The target is the MTTase N-terminal domain of ribosomal protein uS12 methylthiotransferase RimO from Chlamydia pneumoniae.

Target sequence: NKIHFISLGCSRNLVDSEVMLGILLKAGYESTNEIEDADYLILNTCAFLKSARDEAKDYLDHLIDVKKENAKIIVTGCMTSNHKDELKPWMSHIHYLLGSGDVENILSAIESRES

Starting minibinder sequence: QPIRIRREPGTQFARGEDPEQNLSYRVVADRRDDKGRYQLTIGARELGNEEPYVHRKRFTMTLELGRTYTIRAEVPVSPGEPRFVTVTLTLRAQ

Modelled complex:
């Protein structure tokens, strides 16, 4: 199973992405640099500015257009906590919403059957 | 005004307007190789509309550095007759 991280926004989000990546690599997952190759796509969002929320939405559209048919999108970061209602139009495409700061639960999120 | 696509690898998002058609648009540009091939995805919606881009047209194009392109894309923004958006873009170094 291959994973790909898209980390948006500040260096704090990048650190969280690196922690989550480490957890998944330890569990036996492989990383890939290509959206089209991934079985799991983790989008780590920033919600501080509208432009950051727009970027997250743009990336969601892109992932949906490019990903493998059965690839699963996990959304995490600030948008899941502070602006969750703005994700509503994309919810049918999102496998799991992982709360901001819940980095230790990424493995459970990936393996979950429900959001 | 032409939107600008940078020559760098990765995914880029650029927005523009077609006021004669009362549309705004977003272009997603994803570089496929070092020879100037890009996958482009164009979505359009009514000016001022913040709803998701529901219908998007995707295609591959070779872009030359510094050249401006005019792309006419059919966009089913709403029910009824097909509408077209005119996208003007330029590939820039950076």
């Amino acid at each position: 199973n291959k994973i790909h991280f898209i980390s948006l926004g500040c260096s704090r989000n990048l650190v969280d992405s690196e922690v989550m990546l480490g957890i998944l690599l330890k569990a036996g997952y492989e990383s890939t640099n290509e959206i089209e190759d991934a079985d799991y796509l983790i989008l780590n969002t920033c919600a501080f500015l509208k432009s950051a929320r727009d970027e997250a939405k743009d990336y969601l559209d892109h992932l949906i257009d490019v990903k493998k048919e059965n690839a699963k999108i996990i959304v995490t970061g600030c948008m899941t906590s502070n602006h969750k209602d703005e994700l509503k139009p994309w919810m049918s495409h999102i496998h799991y919403l992982l709360g901001s700061g819940d980095v230790e639960n990424i493995l459970s999120a990936i393996e979950s059957r429900e959001s | 005004q032409p939107i600008r696509i940078r020559r760098e690898p990765g995914t880029q998002f650029a927005r523009g307007e077609d006021p004669e058609q009362n549309l705004s648009y977003r272009v997603v540009a994803d570089r496929r190789d070092d020879k100037g091939r890009y996958q482009l995805t164009i979505g359009a919606r009514e000016l001022g509309n913040e709803e998701p881009y529901v219908h998007r047209k995707r295609f591959t194009m070779t872009l030359e550095l510094g050249r401006t392109y005019t792309i006419r894309a059919e966009v089913p923004v709403s029910p009824g007759e097909p509408r077209f958006v005119t996208v003007t873009l330029t590939l820039r170094a950076q």

Every structure and outcome described here is computed, and none comes from measurement.

The first variant carries Thr11Ile, in a binder loop, and ranks lower than the starting design. Isoleucine rests against target His62, as threonine does. Elsewhere, binder Arg58 gains a salt bridge to target Asp65 while binder Arg32 loses its bridge to target Glu36, so the cost may lie partly away from the substitution. The starting sequence remains the working design.

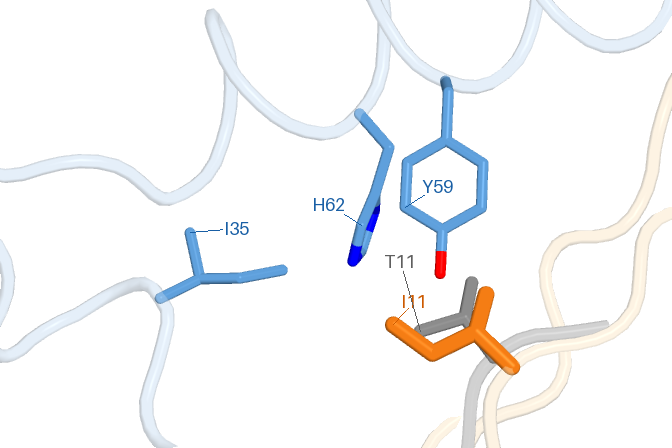
Thr11Ile, with the old side chain in gray, the new one in orange and target Ile35, Tyr59 and His62 in blue. Only one of the repeated predictions is pictured each time, with dashes for its possible hydrogen bonds; a bond that most other predictions lack is treated as absent in the text.

With Phe13Ser, on the binder's second strand, predicted affinity decreases sharply. Phenylalanine lies against target Asp58, Tyr59 and His62, whereas the serine variant cannot be placed reliably on the target. A small polar side chain probably cannot cover the helical surface that the ring occupies.

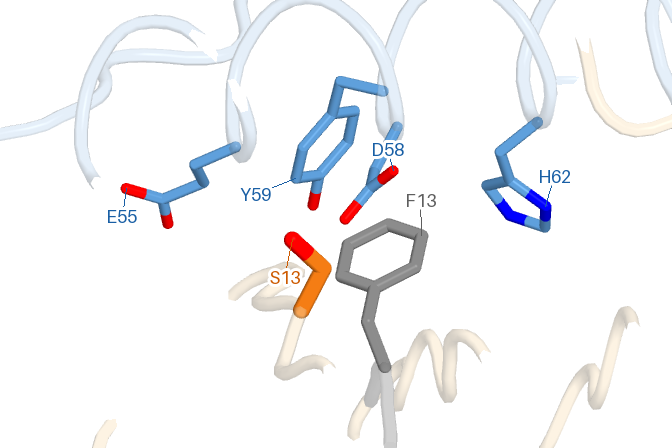
Phe13Ser beside target Glu55, Asp58, Tyr59 and His62.

Arg56Glu, on the binder's fifth strand, is far inferior by the score. The arginine forms salt bridges with target Asp61 and Asp65, and with glutamate the binding arrangement becomes uncertain. Reversing the charge removes those attractions and presumably adds repulsion.

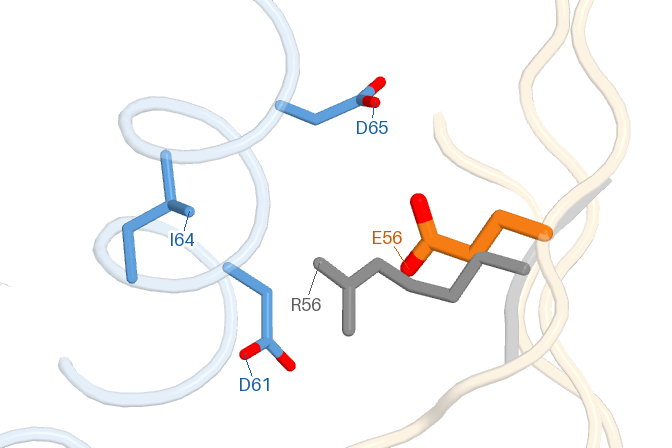
Arg56Glu with target Asp61, Ile64 and Asp65.

Computed binding goes down steeply with Phe13Asp in the binder. No dependable complex emerges once the ring's contacts with target Asp58, Tyr59 and His62 are removed. As with serine, lost packing is the likely cause, and a carboxylate near target Asp58 may compound it.

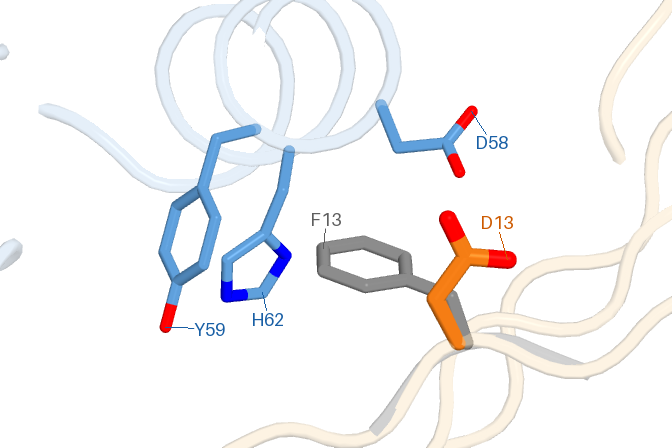
Phe13Asp laid onto the working design's pose, with target Asp58, Tyr59 and His62.

The Arg26Phe variant, altered on the binder's third strand, ranks far lower. Arginine lies along target Asp58 and Asp61 and pairs with both charges, while the variant has no well-defined position on the target. An aromatic ring supplies bulk, but this acidic patch appears to need the positive charge.

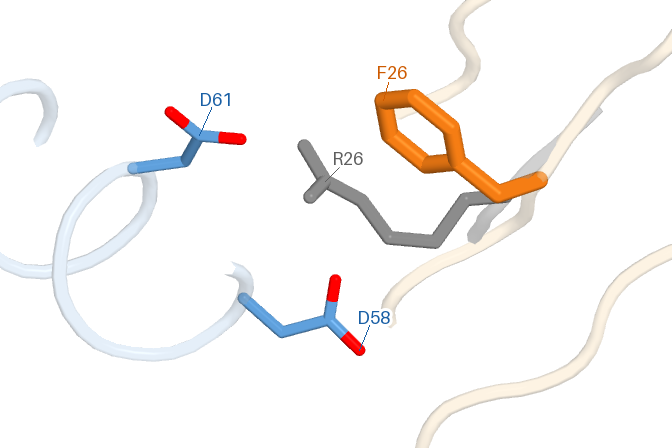
Arg26Phe superimposed on the working design's pose, with target Asp58 and Asp61.

With Glu8Asp, in a binder loop, predicted affinity increases. The side chain keeps its charge and shortens by a methylene group. Neither residue makes steady contact with the target, so direct contacts do not explain the gain. Asp8 is carried forward in the working design.

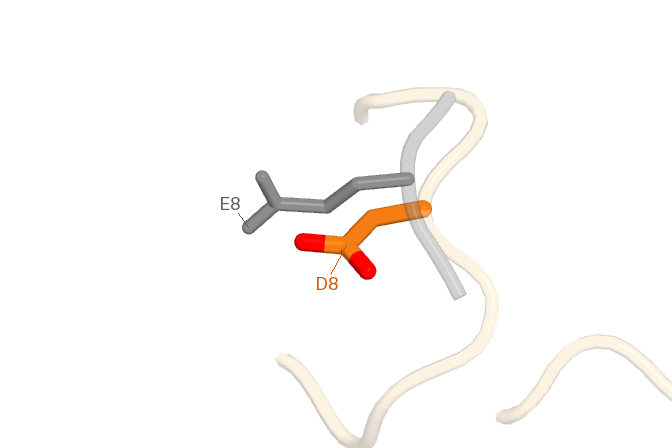
Glu8Asp, with no target residue close enough to be drawn.

Thr11Ser in the binder ranks far below this new working design. There, Thr11 touches target Tyr59 and His62 and hydrogen-bonds to the histidine, but with serine the complex is poorly defined. Serine keeps the hydroxyl and lacks the methyl group, while isoleucine earlier keeps the branching and lacks the hydroxyl. The site seems to favor threonine's combination of shape and polarity.

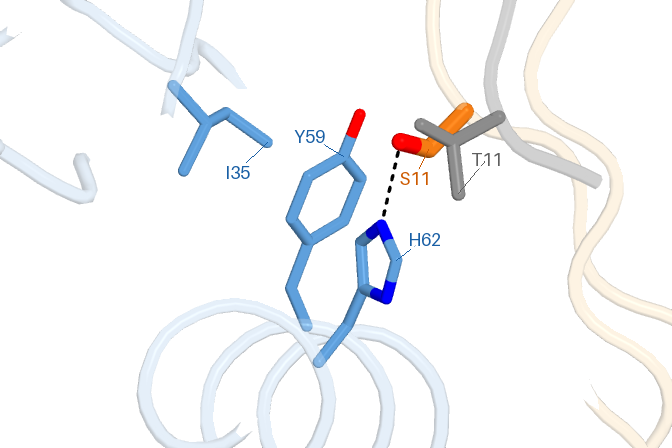
Thr11Ser near target Ile35, Tyr59 and His62.

Glu50Asp shortens a binder loop residue, and computed binding goes down markedly. Glutamate forms a salt bridge with target Lys50, despite sitting near the like charge of target Asp54. Aspartate holds no steady contact, probably because it lacks the reach. New packing between binder Arg56 and target Asp65 does not compensate.

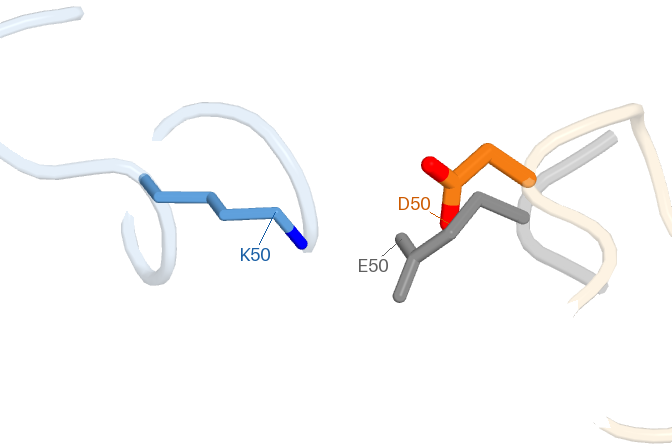
Glu50Asp with target Lys50.

On the binder's fourth strand, Gln39Ala is much inferior by the score. Glutamine only grazes target Val66, and alanine makes no lasting contact. Binder Glu50 also loses its bridge to target Lys50 and its proximity to target Asp54, and binder Arg56 stops packing against target Asp61. These wider changes may matter more than the slight contact removed.

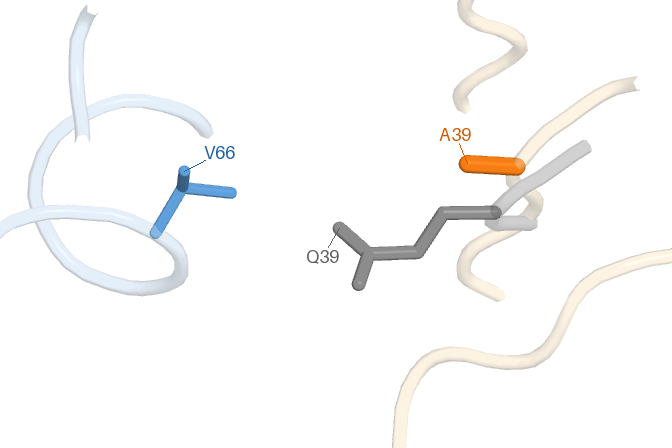
Gln39Ala next to target Val66.

Predicted affinity decreases with Ala14Phe, on the binder's second strand. Neither side chain engages the target steadily. Binder Arg15 gains packing against target Asp54, as does binder Arg26 against target Asp58, so the contacts leave the decline unexplained.

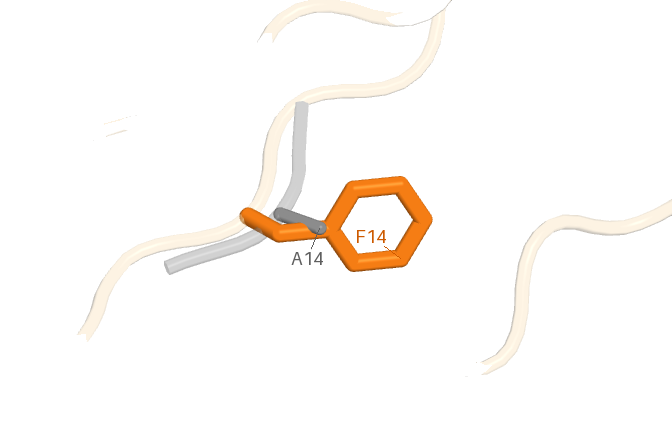
Ala14Phe, with no target residue near enough to appear.

Pro52Leu, in a binder loop, ranks much lower. Proline sits against target Pro89 and Trp90, and the leucine variant finds no reliable placement. Since leucine is also nonpolar, the important feature is probably the compact ring or the restraint it places on the loop backbone.

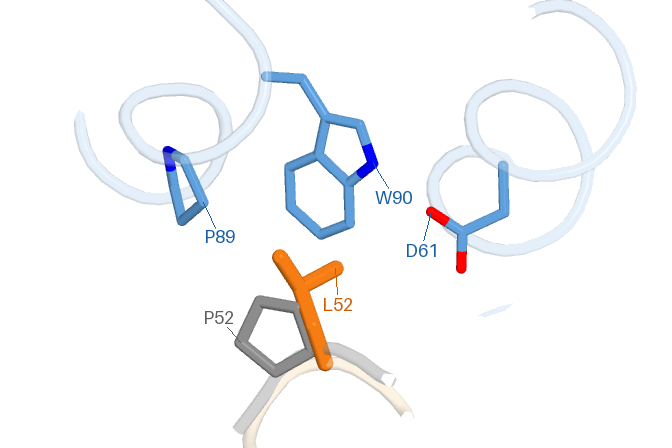
Pro52Leu laid onto the working design's pose, with target Asp61, Pro89 and Trp90.

Phe13Tyr adds a hydroxyl to the binder's ring, and computed binding goes down heavily. Phenylalanine's fit against target Asp58, Tyr59 and His62 gives way to an uncertain complex. Taken with serine and aspartate, this suggests a need for a nonpolar side chain of closely matched size, with aromatic character alone being insufficient.

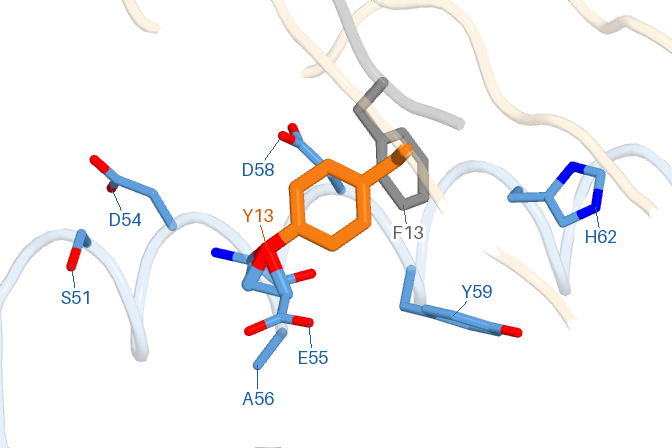
Phe13Tyr among target residues including Asp54, Glu55, Asp58, Tyr59 and His62.

The binder loop substitution Arg32Asn is inferior by the score. Arginine's salt bridge to target Glu36 disappears, and the shorter, neutral asparagine makes no steady contact, which plausibly accounts for the decline. Binder Arg26 and Arg56 gain packing against target Asp58 and Asp65, respectively, but binder Thr11 loses its hydrogen bond to target His62 and binder Glu50 its bridge to target Lys50.

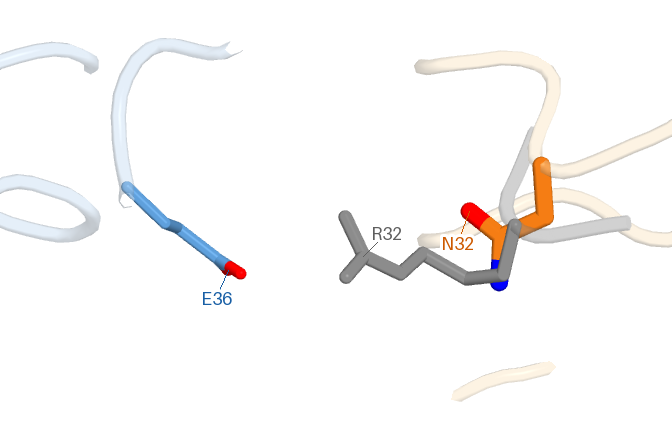
Arg32Asn with target Glu36.

At the same binder position, Arg32Val decreases predicted affinity greatly. Valine cannot pair with target Glu36 either, and this time the whole binding arrangement is in doubt. Both variants point to a need for length and positive charge, and a branched nonpolar residue may suit the loop less well than asparagine does.

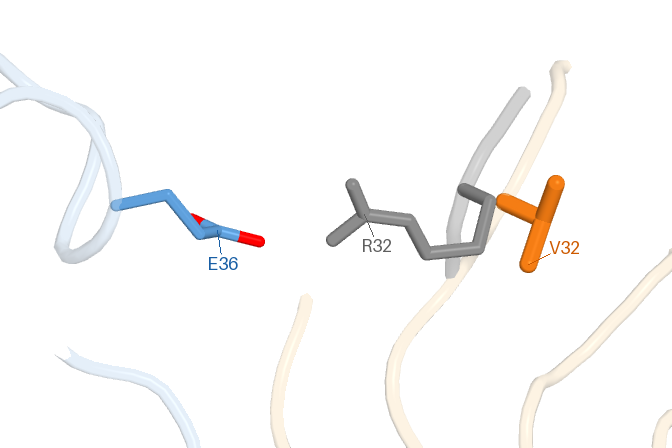
Arg32Val with target Glu36.

Arg58Phe, on the binder's fifth strand, ranks far lower. Arginine hydrogen-bonds to the backbone of target Asp65, whereas phenylalanine, with no side-chain donor, simply leans on that residue. Binder Arg26 and Arg56 gain packing, but binder Thr11 loses its hydrogen bond to target His62, and binder Glu50 parts from target Lys50 and Asp54. Added packing appears a poor exchange for these polar links.

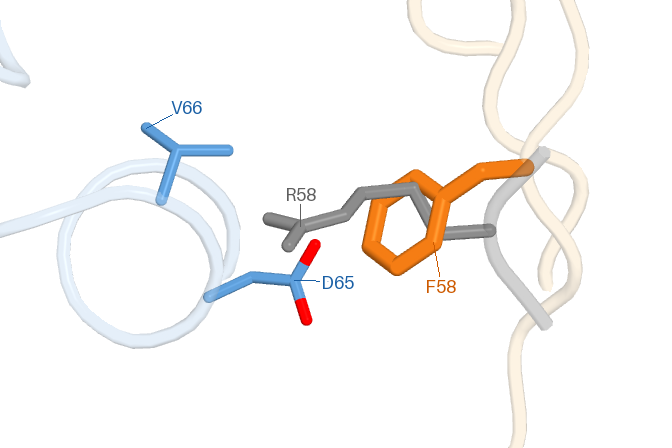
Arg58Phe beside target Asp65 and Val66.

Computed binding goes down by a large margin with Glu50Leu in the binder. The substitution removes a like charge near target Asp54, but also the salt bridge to target Lys50, and no trustworthy pose results. Together with the aspartate variant, it suggests that both charge and reach are needed here.

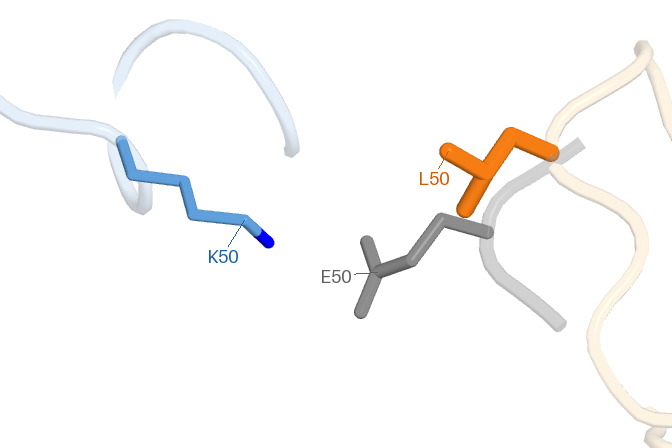
Glu50Leu with target Lys50.

Arg56Met in the binder is greatly inferior by the score. Arginine bridges to target Asp61 and Asp65, while methionine, long but neutral, keeps no steady contact. Binder His55 picks up a hydrogen bond to target Asp65, and binder Thr11 loses its own to target His62. As with glutamate at position 56, the missing positive charge is the likely cause.

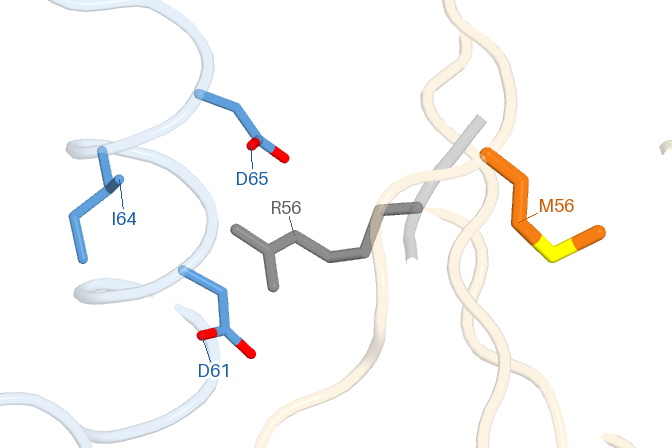
Arg56Met near target Asp61, Ile64 and Asp65.

With Val28Thr, on the binder's third strand, computed binding goes up. Threonine has nearly the shape of valine and likewise rests against target His62. Binder Arg26 gains packing against target Asp58 and binder Arg56 against target Asp65, while binder Glu50 is no longer close to target Asp54. The gain may come from these adjustments, or from a hydroxyl better suiting the polar surroundings. Thr28 joins the working design.

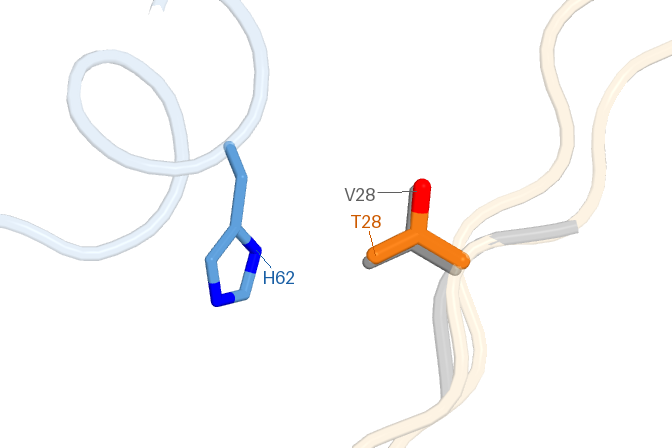
Val28Thr against target His62.

The best design overall carries Glu8Asp and Val28Thr, ranks higher than the start and has a confidently predicted interface.

Final sequence: QPIRIRRDPGTQFARGEDPEQNLSYRVTADRRDDKGRYQLTIGARELGNEEPYVHRKRFTMTLELGRTYTIRAEVPVSPGEPRFVTVTLTLRAQ

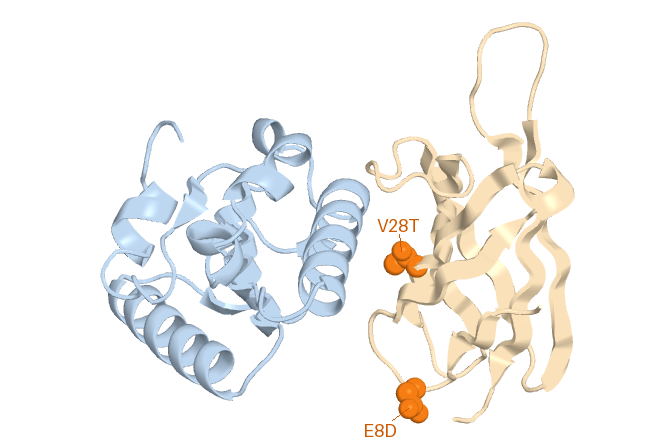
The final complex, with the target in pale blue, the binder in pale orange and the side chains from Glu8Asp and Val28Thr as orange spheres.

The predictions favor a binder that meets the target's acidic helix with arginines. In the final model, binder Arg15 pairs with target Asp58, binder Arg26 with target Asp58 and Asp61, and binder Arg56 with target Asp61 and Asp65, while binder Arg58 hydrogen-bonds to the backbone of target Asp65. Long charged side chains are also preferred in the loops, where binder Arg32 reaches target Glu36 and binder Glu50 reaches target Lys50.

Around target Tyr59 and His62, the preference is for closely fitted shapes: phenylalanine at binder position 13 and threonine at positions 11 and 28. Thr11 contributes packing in the final model, where the hydrogen bond to target His62 comes from binder Asp30. Binder Pro52 covers target Pro89 and Trp90. The roles of binder Arg15 and Asp30 rest on modelled contacts alone, since neither is varied. Binder Asp8, Ala14 and Gln39 are favored over the alternatives tried, despite little or no direct contact.

The predictions argue against neutralizing or reversing the interface charges, trading the arginines for hydrophobic bulk, making binder position 13 more polar and giving up the proline at position 52. Even conservative substitutions call for care where they shorten a salt-bridging side chain or trim one that packs against the target.